# Mutations in a minibinder against a DUF423 domain-containing protein

Target, a DUF423 domain-containing protein from Verrucomicrobiota: MQTAHKYRLLGSILAFSAVLLGSFGAHALKQTLSAHDSIQTWETAVRYQMWHALGLILLSLISERQALPKMIGHCFVIGTLLFSGSLYGLALDGPRWLGPITPLGGLCLIAGWALLAYSCVKNKSR

Starting minibinder, 66 residues: DEEEILKILKKQGYIIAKTIKKLKKILEEVKDTDPKKAEKIQKEIEFLQALLFINLVFQIDVIFGD

In silico complex, binder last:
């Protein structure tokens, strides 16, 4: 109950901000991103943020019907912030140390989806 | 238990940030006189900056995971 509400809230915040960041990249930041040849990098960050924002909202709905490991939500949150957060920084010509963070975020996201799939197989009845 | 985890993360973040600040001062003192040492210090700063970013992400997760 409490966990489902938090996933829904955080997913909604991430989806809201993904729409805003996408609009900034297409308009206010377009010239800057084009100058750094990073429009695609920014768009990837927005896309993955939205996917996993929706993923958190889905987790809130599934959690209303069955218990899920809290680690799934942590993986989605941490993975999204690492993956999309580093890509936003890199797209704006940020420090090179952001580069290795992106694949770490990706691994977190993969782990979250794998855990969700495993949880569905384990709890397939009822 | 989340409060204890957040306290530890905040303390770790503070130590990392202070260490970066100290290393940046040392880097400025040696960057023109000892390029080999400056390169090692710069790599250490970059590693700590990555750790600080990750530390911040974990803090955000703990705050919202409550």
């Amino acid at each position: 109950m409490q966990t489902a509400h938090k996933y829904r809230l955080l997913g909604s915040i991430l989806a809201f901000s993904a729409v805003l960041l996408g609009s900034f990249g297409a308009h206010a930041l377009k010239q800057t991103l084009s100058a750094h040849d990073s429009i695609q990098t920014w768009e990837t960050a927005v896309r993955y943020q939205m996917w996993h924002a929706l993923g958190l909202i889905l987790l809130s709905l599934i959690s209303e019907r069955q218990a899920l490991p809290k680690m799934i939500g942590h993986c989605f949150v941490i993975g999204t912030l690492l993956f999309s957060g580093s890509l936003y920084g890199l797209a704006l010509d940020g420090p090179r140390w952001l580069g290795p963070i992106t694949p770490l975020g990706g691994l977190c996201l993969i782990a979250g989806w794998a855990l969700l799939a495993y949880s569905c197989v384990k709890n397939k009845s009822r | 238990d989340e409060e204890e985890i957040l306290k530890i993360l905040k303390k770790q973040g503070y130590i990392i940030a202070k260490t970066i600040k100290k290393l940046k001062k040392i880097l400025e003192e040696v960057k023109d006189t000892d390029p080999k040492k400056a390169e090692k210090i710069q790599k250490e700063i970059e590693f700590l900056q990555a750790l600080l970013f990750i530390n911040l992400v974990f803090q955000i997760d703990v705050i919202f995971g409550d």

The target site is helical and largely hydrophobic. It comprises K6, Y7 and L10 near the N-terminus; G73, H74, V77, I78, L81, L82, G85 and S86; and, further along, R96, W97, L98, I101 and L104.

All structures and binding effects here are computed, not measured. Each variant is built on and compared with the reference, the best design so far.

## E46D

With E46D in binder helix 2, the design is predicted to outperform the starting sequence. That sequence has no reliable placement on the target, whereas the variant docks with D46 against target W97. The charge is unchanged, so the shorter side chain may simply fit better. E46D is carried forward.

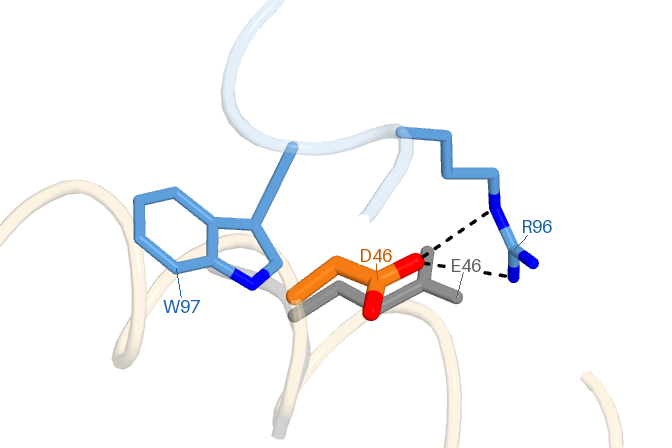
E46D beside target R96 and W97, with the old side chain gray, the new one orange and target residues blue. Each close-up shows one of several predicted models, with close polar atoms joined by dashes; a bond that most other predictions lack is treated as absent in the text.

## V57I/D61E/D66L

V57I/D61E/D66L counts as a predicted loss for binding. In the reference, binder V57 rests on target I78, L81 and L82, binder D61 hydrogen-bonds to target H74, and the terminal D66 makes a backbone hydrogen bond to target K6. The variant cannot be docked with confidence, and no single mutation can be blamed. The reference stands.

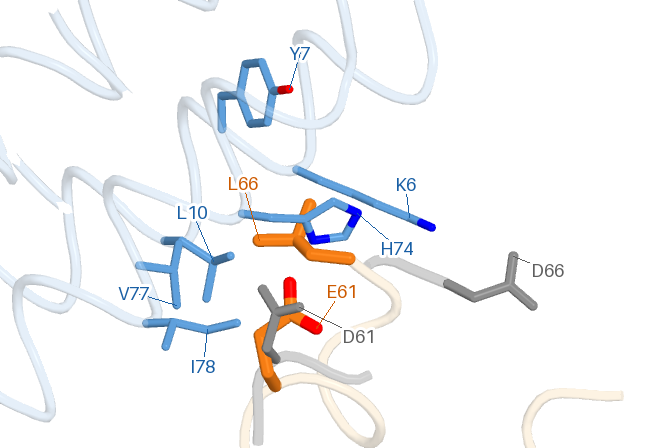
D61E and D66L with target K6, Y7, L10, H74, V77 and I78.

## F53T

The binder with F53T is expected to bind far less avidly than the reference. F53, in helix 2, lies against target L82, G85, W97 and I101. Small, polar threonine probably cannot fill this hydrophobic patch, and no dependable binding mode emerges. F53 stays.

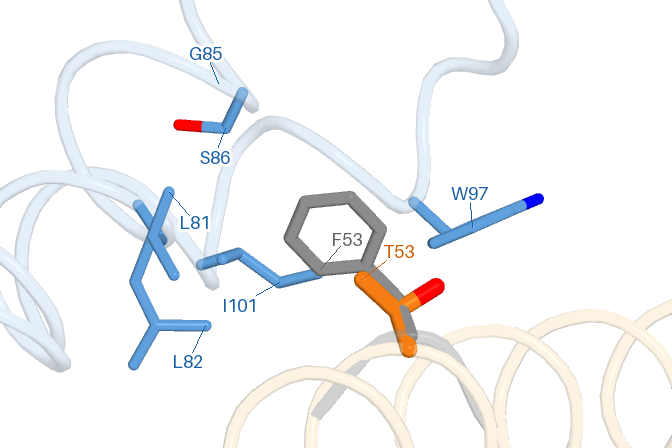
F53T among target L81, L82, G85, S86, W97 and I101.

## A50K

With A50K in place, the binder is predicted to fall far short of the reference. A50, a helical turn from binder F53, sits against target W97 and I101. A long, charged lysine plausibly lacks both room and solvation there, and the modelled complex becomes uncertain. Alanine is retained.

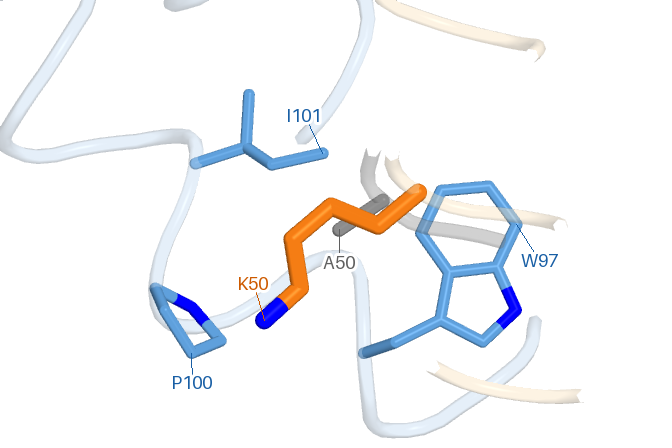
A50K near target W97, P100 and I101.

## F64V

F64V registers as a gain in predicted binding. Both side chains, near the end of helix 2, contact target L10, while binder F53 now also reaches target L98. An aliphatic residue may let the helix settle better than the bulky ring does. F64V joins the reference.

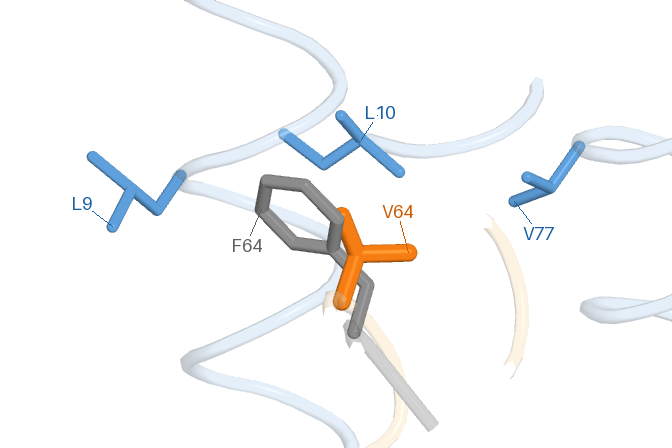
F64V beside target L9, L10 and V77.

## G65L

The G65L binder is expected to bind more avidly than the reference. Glycine at the end of helix 2 only grazes target K6, whereas leucine meets target Y7, H74 and V77. Added packing and greater helix propensity are both plausible causes. G65L is kept.

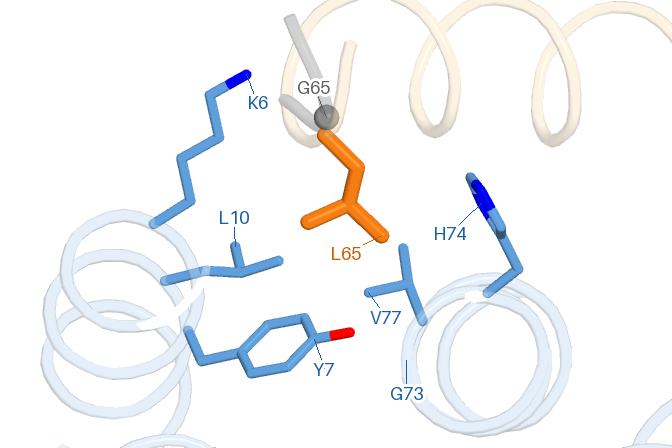
G65L with target K6, Y7, L10, G73, H74 and V77.

## D46M/F53Y/L65Q

With D46M/F53Y/L65Q, the binder matches the reference in predicted binding. M46 largely withdraws from target W97, which gains a hydrogen bond from binder Q49. Y53 hydrogen-bonds to the target backbone at L81 and S86 but gives up packing with G85 and L98. Q65 exchanges contact with target Y7 and V77 for hydrogen bonds to K6, G73 and H74. Polar gains may offset lost packing. None of these mutations is adopted.

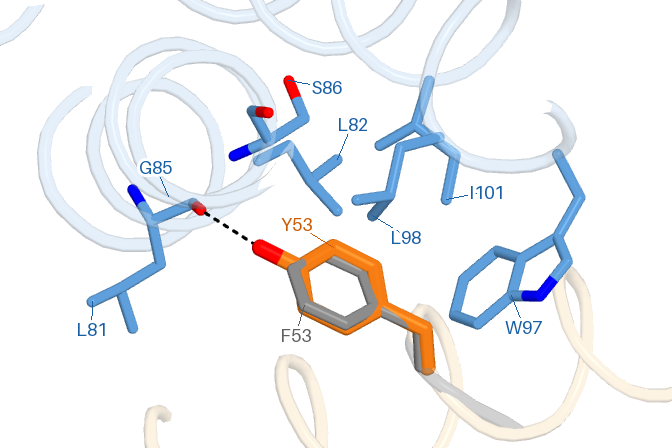
F53Y among target L81, L82, G85, S86, W97, L98 and I101.

## I5T/L51E/L65F

I5T/L51E/L65F amounts to a computed gain for binding. F65 keeps leucine's partners, adds target L10 and G73, and makes a backbone hydrogen bond to target K6. Binder positions 5 (helix 1) and 51 (helix 2) have no persistent target contact before or after. Binder A50 loses touch with target W97, as does binder D61 with target V77. This variant alone cannot apportion credit, and all three mutations are carried forward.

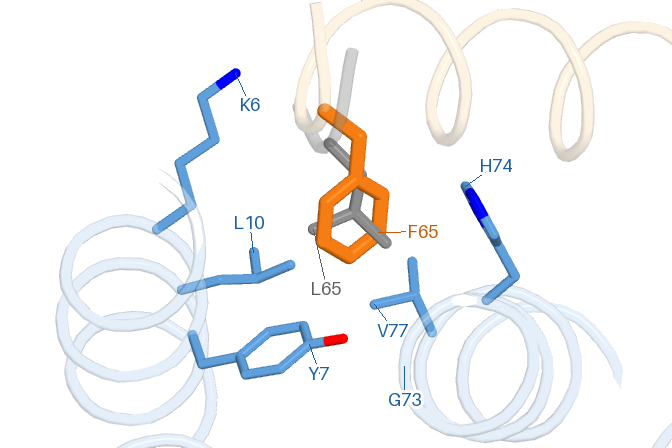
L65F with target K6, Y7, L10, G73, H74 and V77.

## F65L

The binder with the reversion F65L is predicted to bind about as avidly as the reference. Leucine loses target K6 and L10, while the contacts of binder A50 with target W97 and binder D61 with target V77 return. The preceding gain may therefore owe more to I5T, L51E or both, although the contacts do not show how. F65 remains.

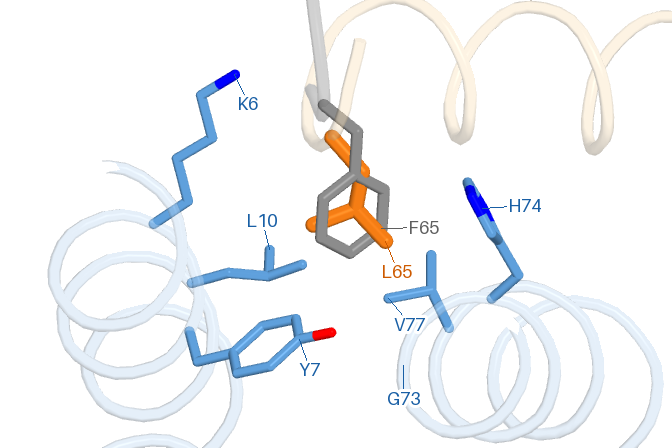
F65L with target K6, Y7, L10, G73, H74 and V77.

## V57E

With V57E in place, the binder is predicted to underperform the reference by a wide margin. Valine nestles among target I78, L81 and L82, while the variant has no trustworthy placement. Burying a carboxylate among these aliphatic side chains is probably costly. V57 is retained.

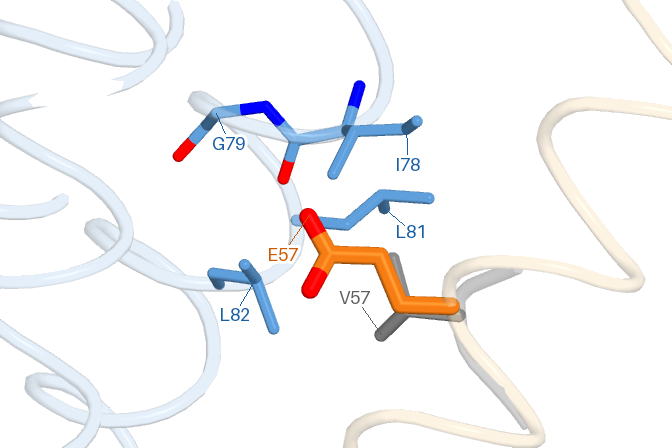
V57E laid onto the earlier design's pose, with target I78, G79, L81 and L82.

## T19E

T19E is essentially neutral for predicted binding. Neither residue at this helix 1 position engages the target consistently, which may explain why the added charge is tolerated. The reference is unchanged.

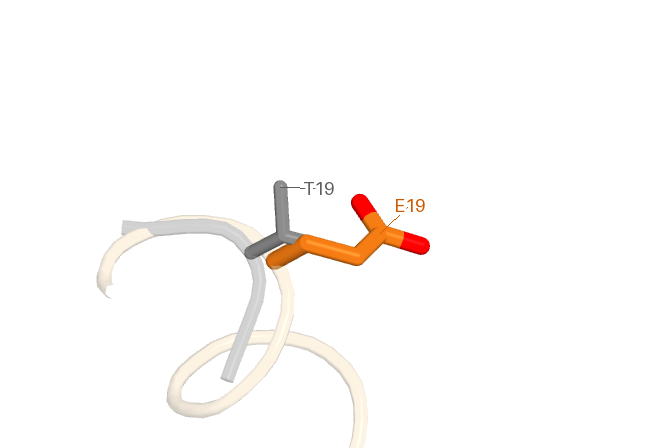
T19E, with no target residue close enough to be drawn.

## V64L

The V64L binder is expected to bind roughly as avidly as the reference. Leucine contacts target L10 just as valine does, suggesting that either aliphatic side chain suffices. V64 stays.

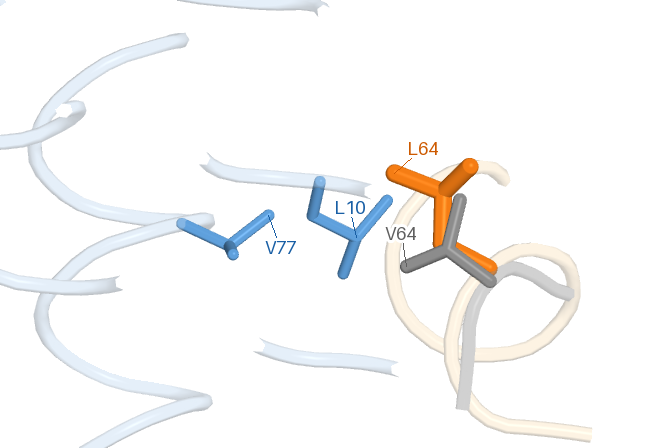
V64L beside target L10 and V77.

## V57L

With V57L, predicted binding falls far below that of the reference. Valine's packing against target I78, L81 and L82 gives way to an ill-defined complex. Because leucine is also hydrophobic, the position appears to depend on size and shape as well as nonpolar character. Valine is kept.

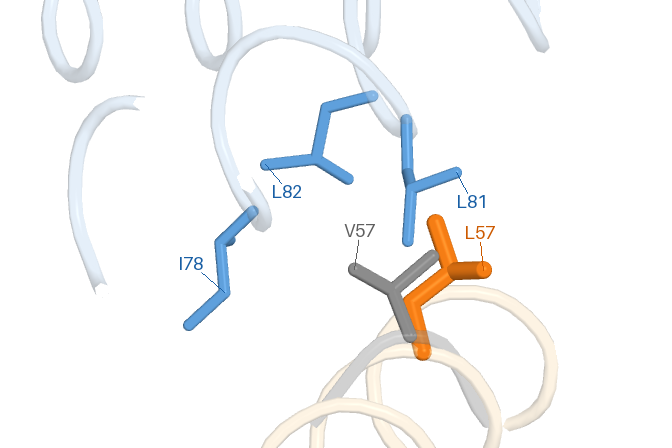
V57L among target I78, L81 and L82.

## K21E/K36E/V64L

K21E/K36E/V64L comes out about neutral for computed binding. Binder positions 21 (helix 1) and 36 (helix 2) form no lasting target contact with either charge, and L64 preserves valine's contact with target L10. The set is not adopted.

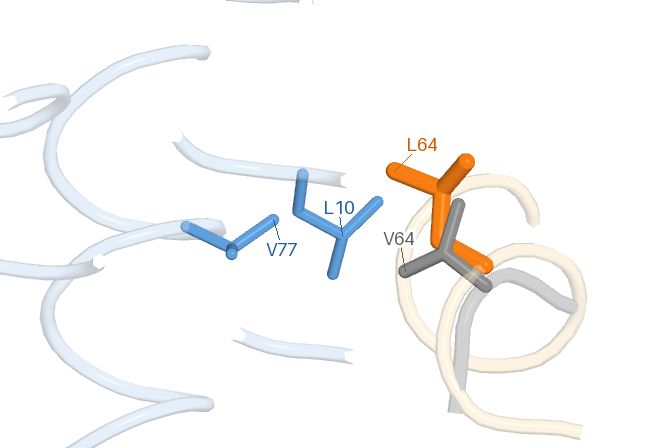
V64L from this variant, beside target L10 and V77.

## Q49N

The binder with Q49N is predicted to bind about as avidly as the reference. Both amides lean from helix 2 onto target W97, so losing a methylene seems to matter little. Q49 remains.

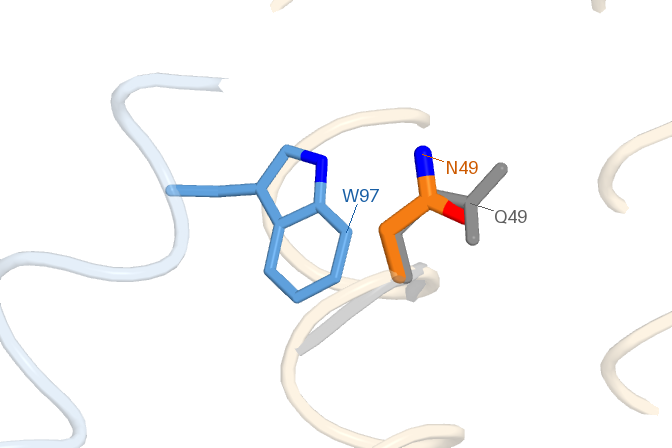
Q49N beside target W97.

## V64Q

With V64Q in place, the binder is predicted to trail the reference badly. Glutamine loses target L10 and only brushes K6, although binder A50 regains target W97. A polar amide is probably a poor partner for L10, which is better served by valine or leucine. The mutation is discarded.

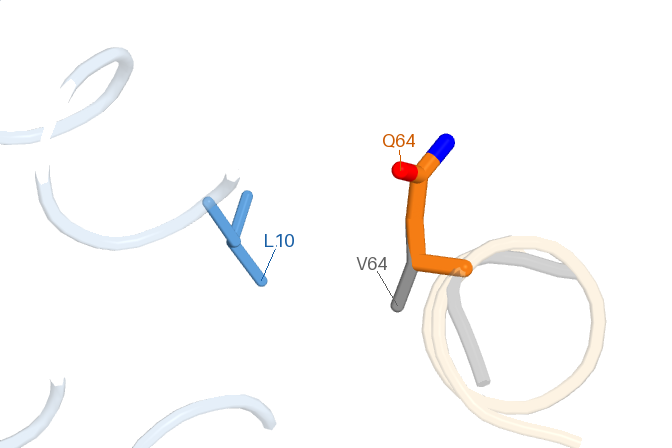
V64Q beside target L10.

## F65P

F65P counts as a large predicted loss for binding. F65 covers target Y7, L10, G73, H74 and V77 and makes a backbone hydrogen bond to target K6, whereas the proline variant cannot be placed reliably. Proline lacks an amide hydrogen and may distort the helix end as well as removing packing surface. F65 is retained.

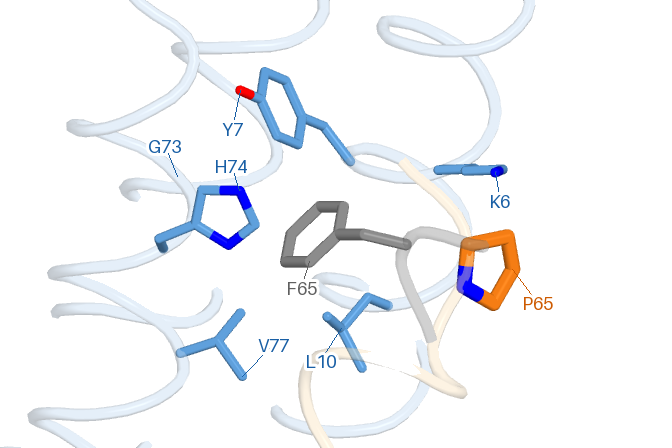
F65P laid onto the earlier design's pose, with target K6, Y7, L10, G73, H74 and V77.

## The final design: I5T/E46D/L51E/F64V/G65F

The best design overall: DEEETLKILKKQGYIIAKTIKKLKKILEEVKDTDPKKAEKIQKEIDFLQAELFINLVFQIDVIVFD

It is predicted to bind far better than the starting design, through a confidently modelled interface along helix 2. In this complex, binder D46 forms a salt bridge with target R96 while still touching W97.

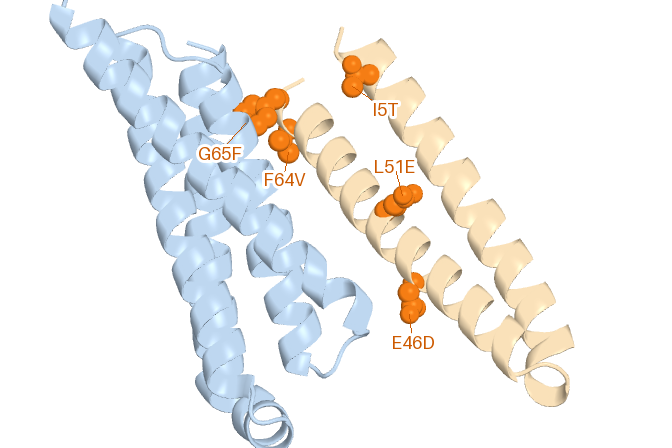
The final complex, with the target pale blue, the binder pale orange and side chains that differ from the start as orange spheres.

## What the target wants from a binder

The predictions favor a helix with a closely fitted hydrophobic face. Its center carries a small residue at 50 against target I101, an aromatic ring at 53 against target L82, W97, L98 and I101, and valine at 57 against target I78, L81 and L82. Binder F58 and I60 extend this face but are untested. At the helix end, the predictions prefer valine or leucine at 64 for target L10, and leucine or phenylalanine at 65 for target Y7, H74 and V77.

Polar contacts flank the center. Aspartate is favored over glutamate at 46, beside target R96 and W97. Binder D61 and D66 hydrogen-bond to target H74 and K6, respectively, though neither is tested alone. Binder positions 19, 21 and 36 tolerate glutamate.

The changes to avoid, by these predictions, are lysine at 50, threonine at 53, glutamate or even leucine at 57, glutamine at 64 and proline at 65. Phenylalanine at 64 and glycine at 65 also fare worse than the preferred residues.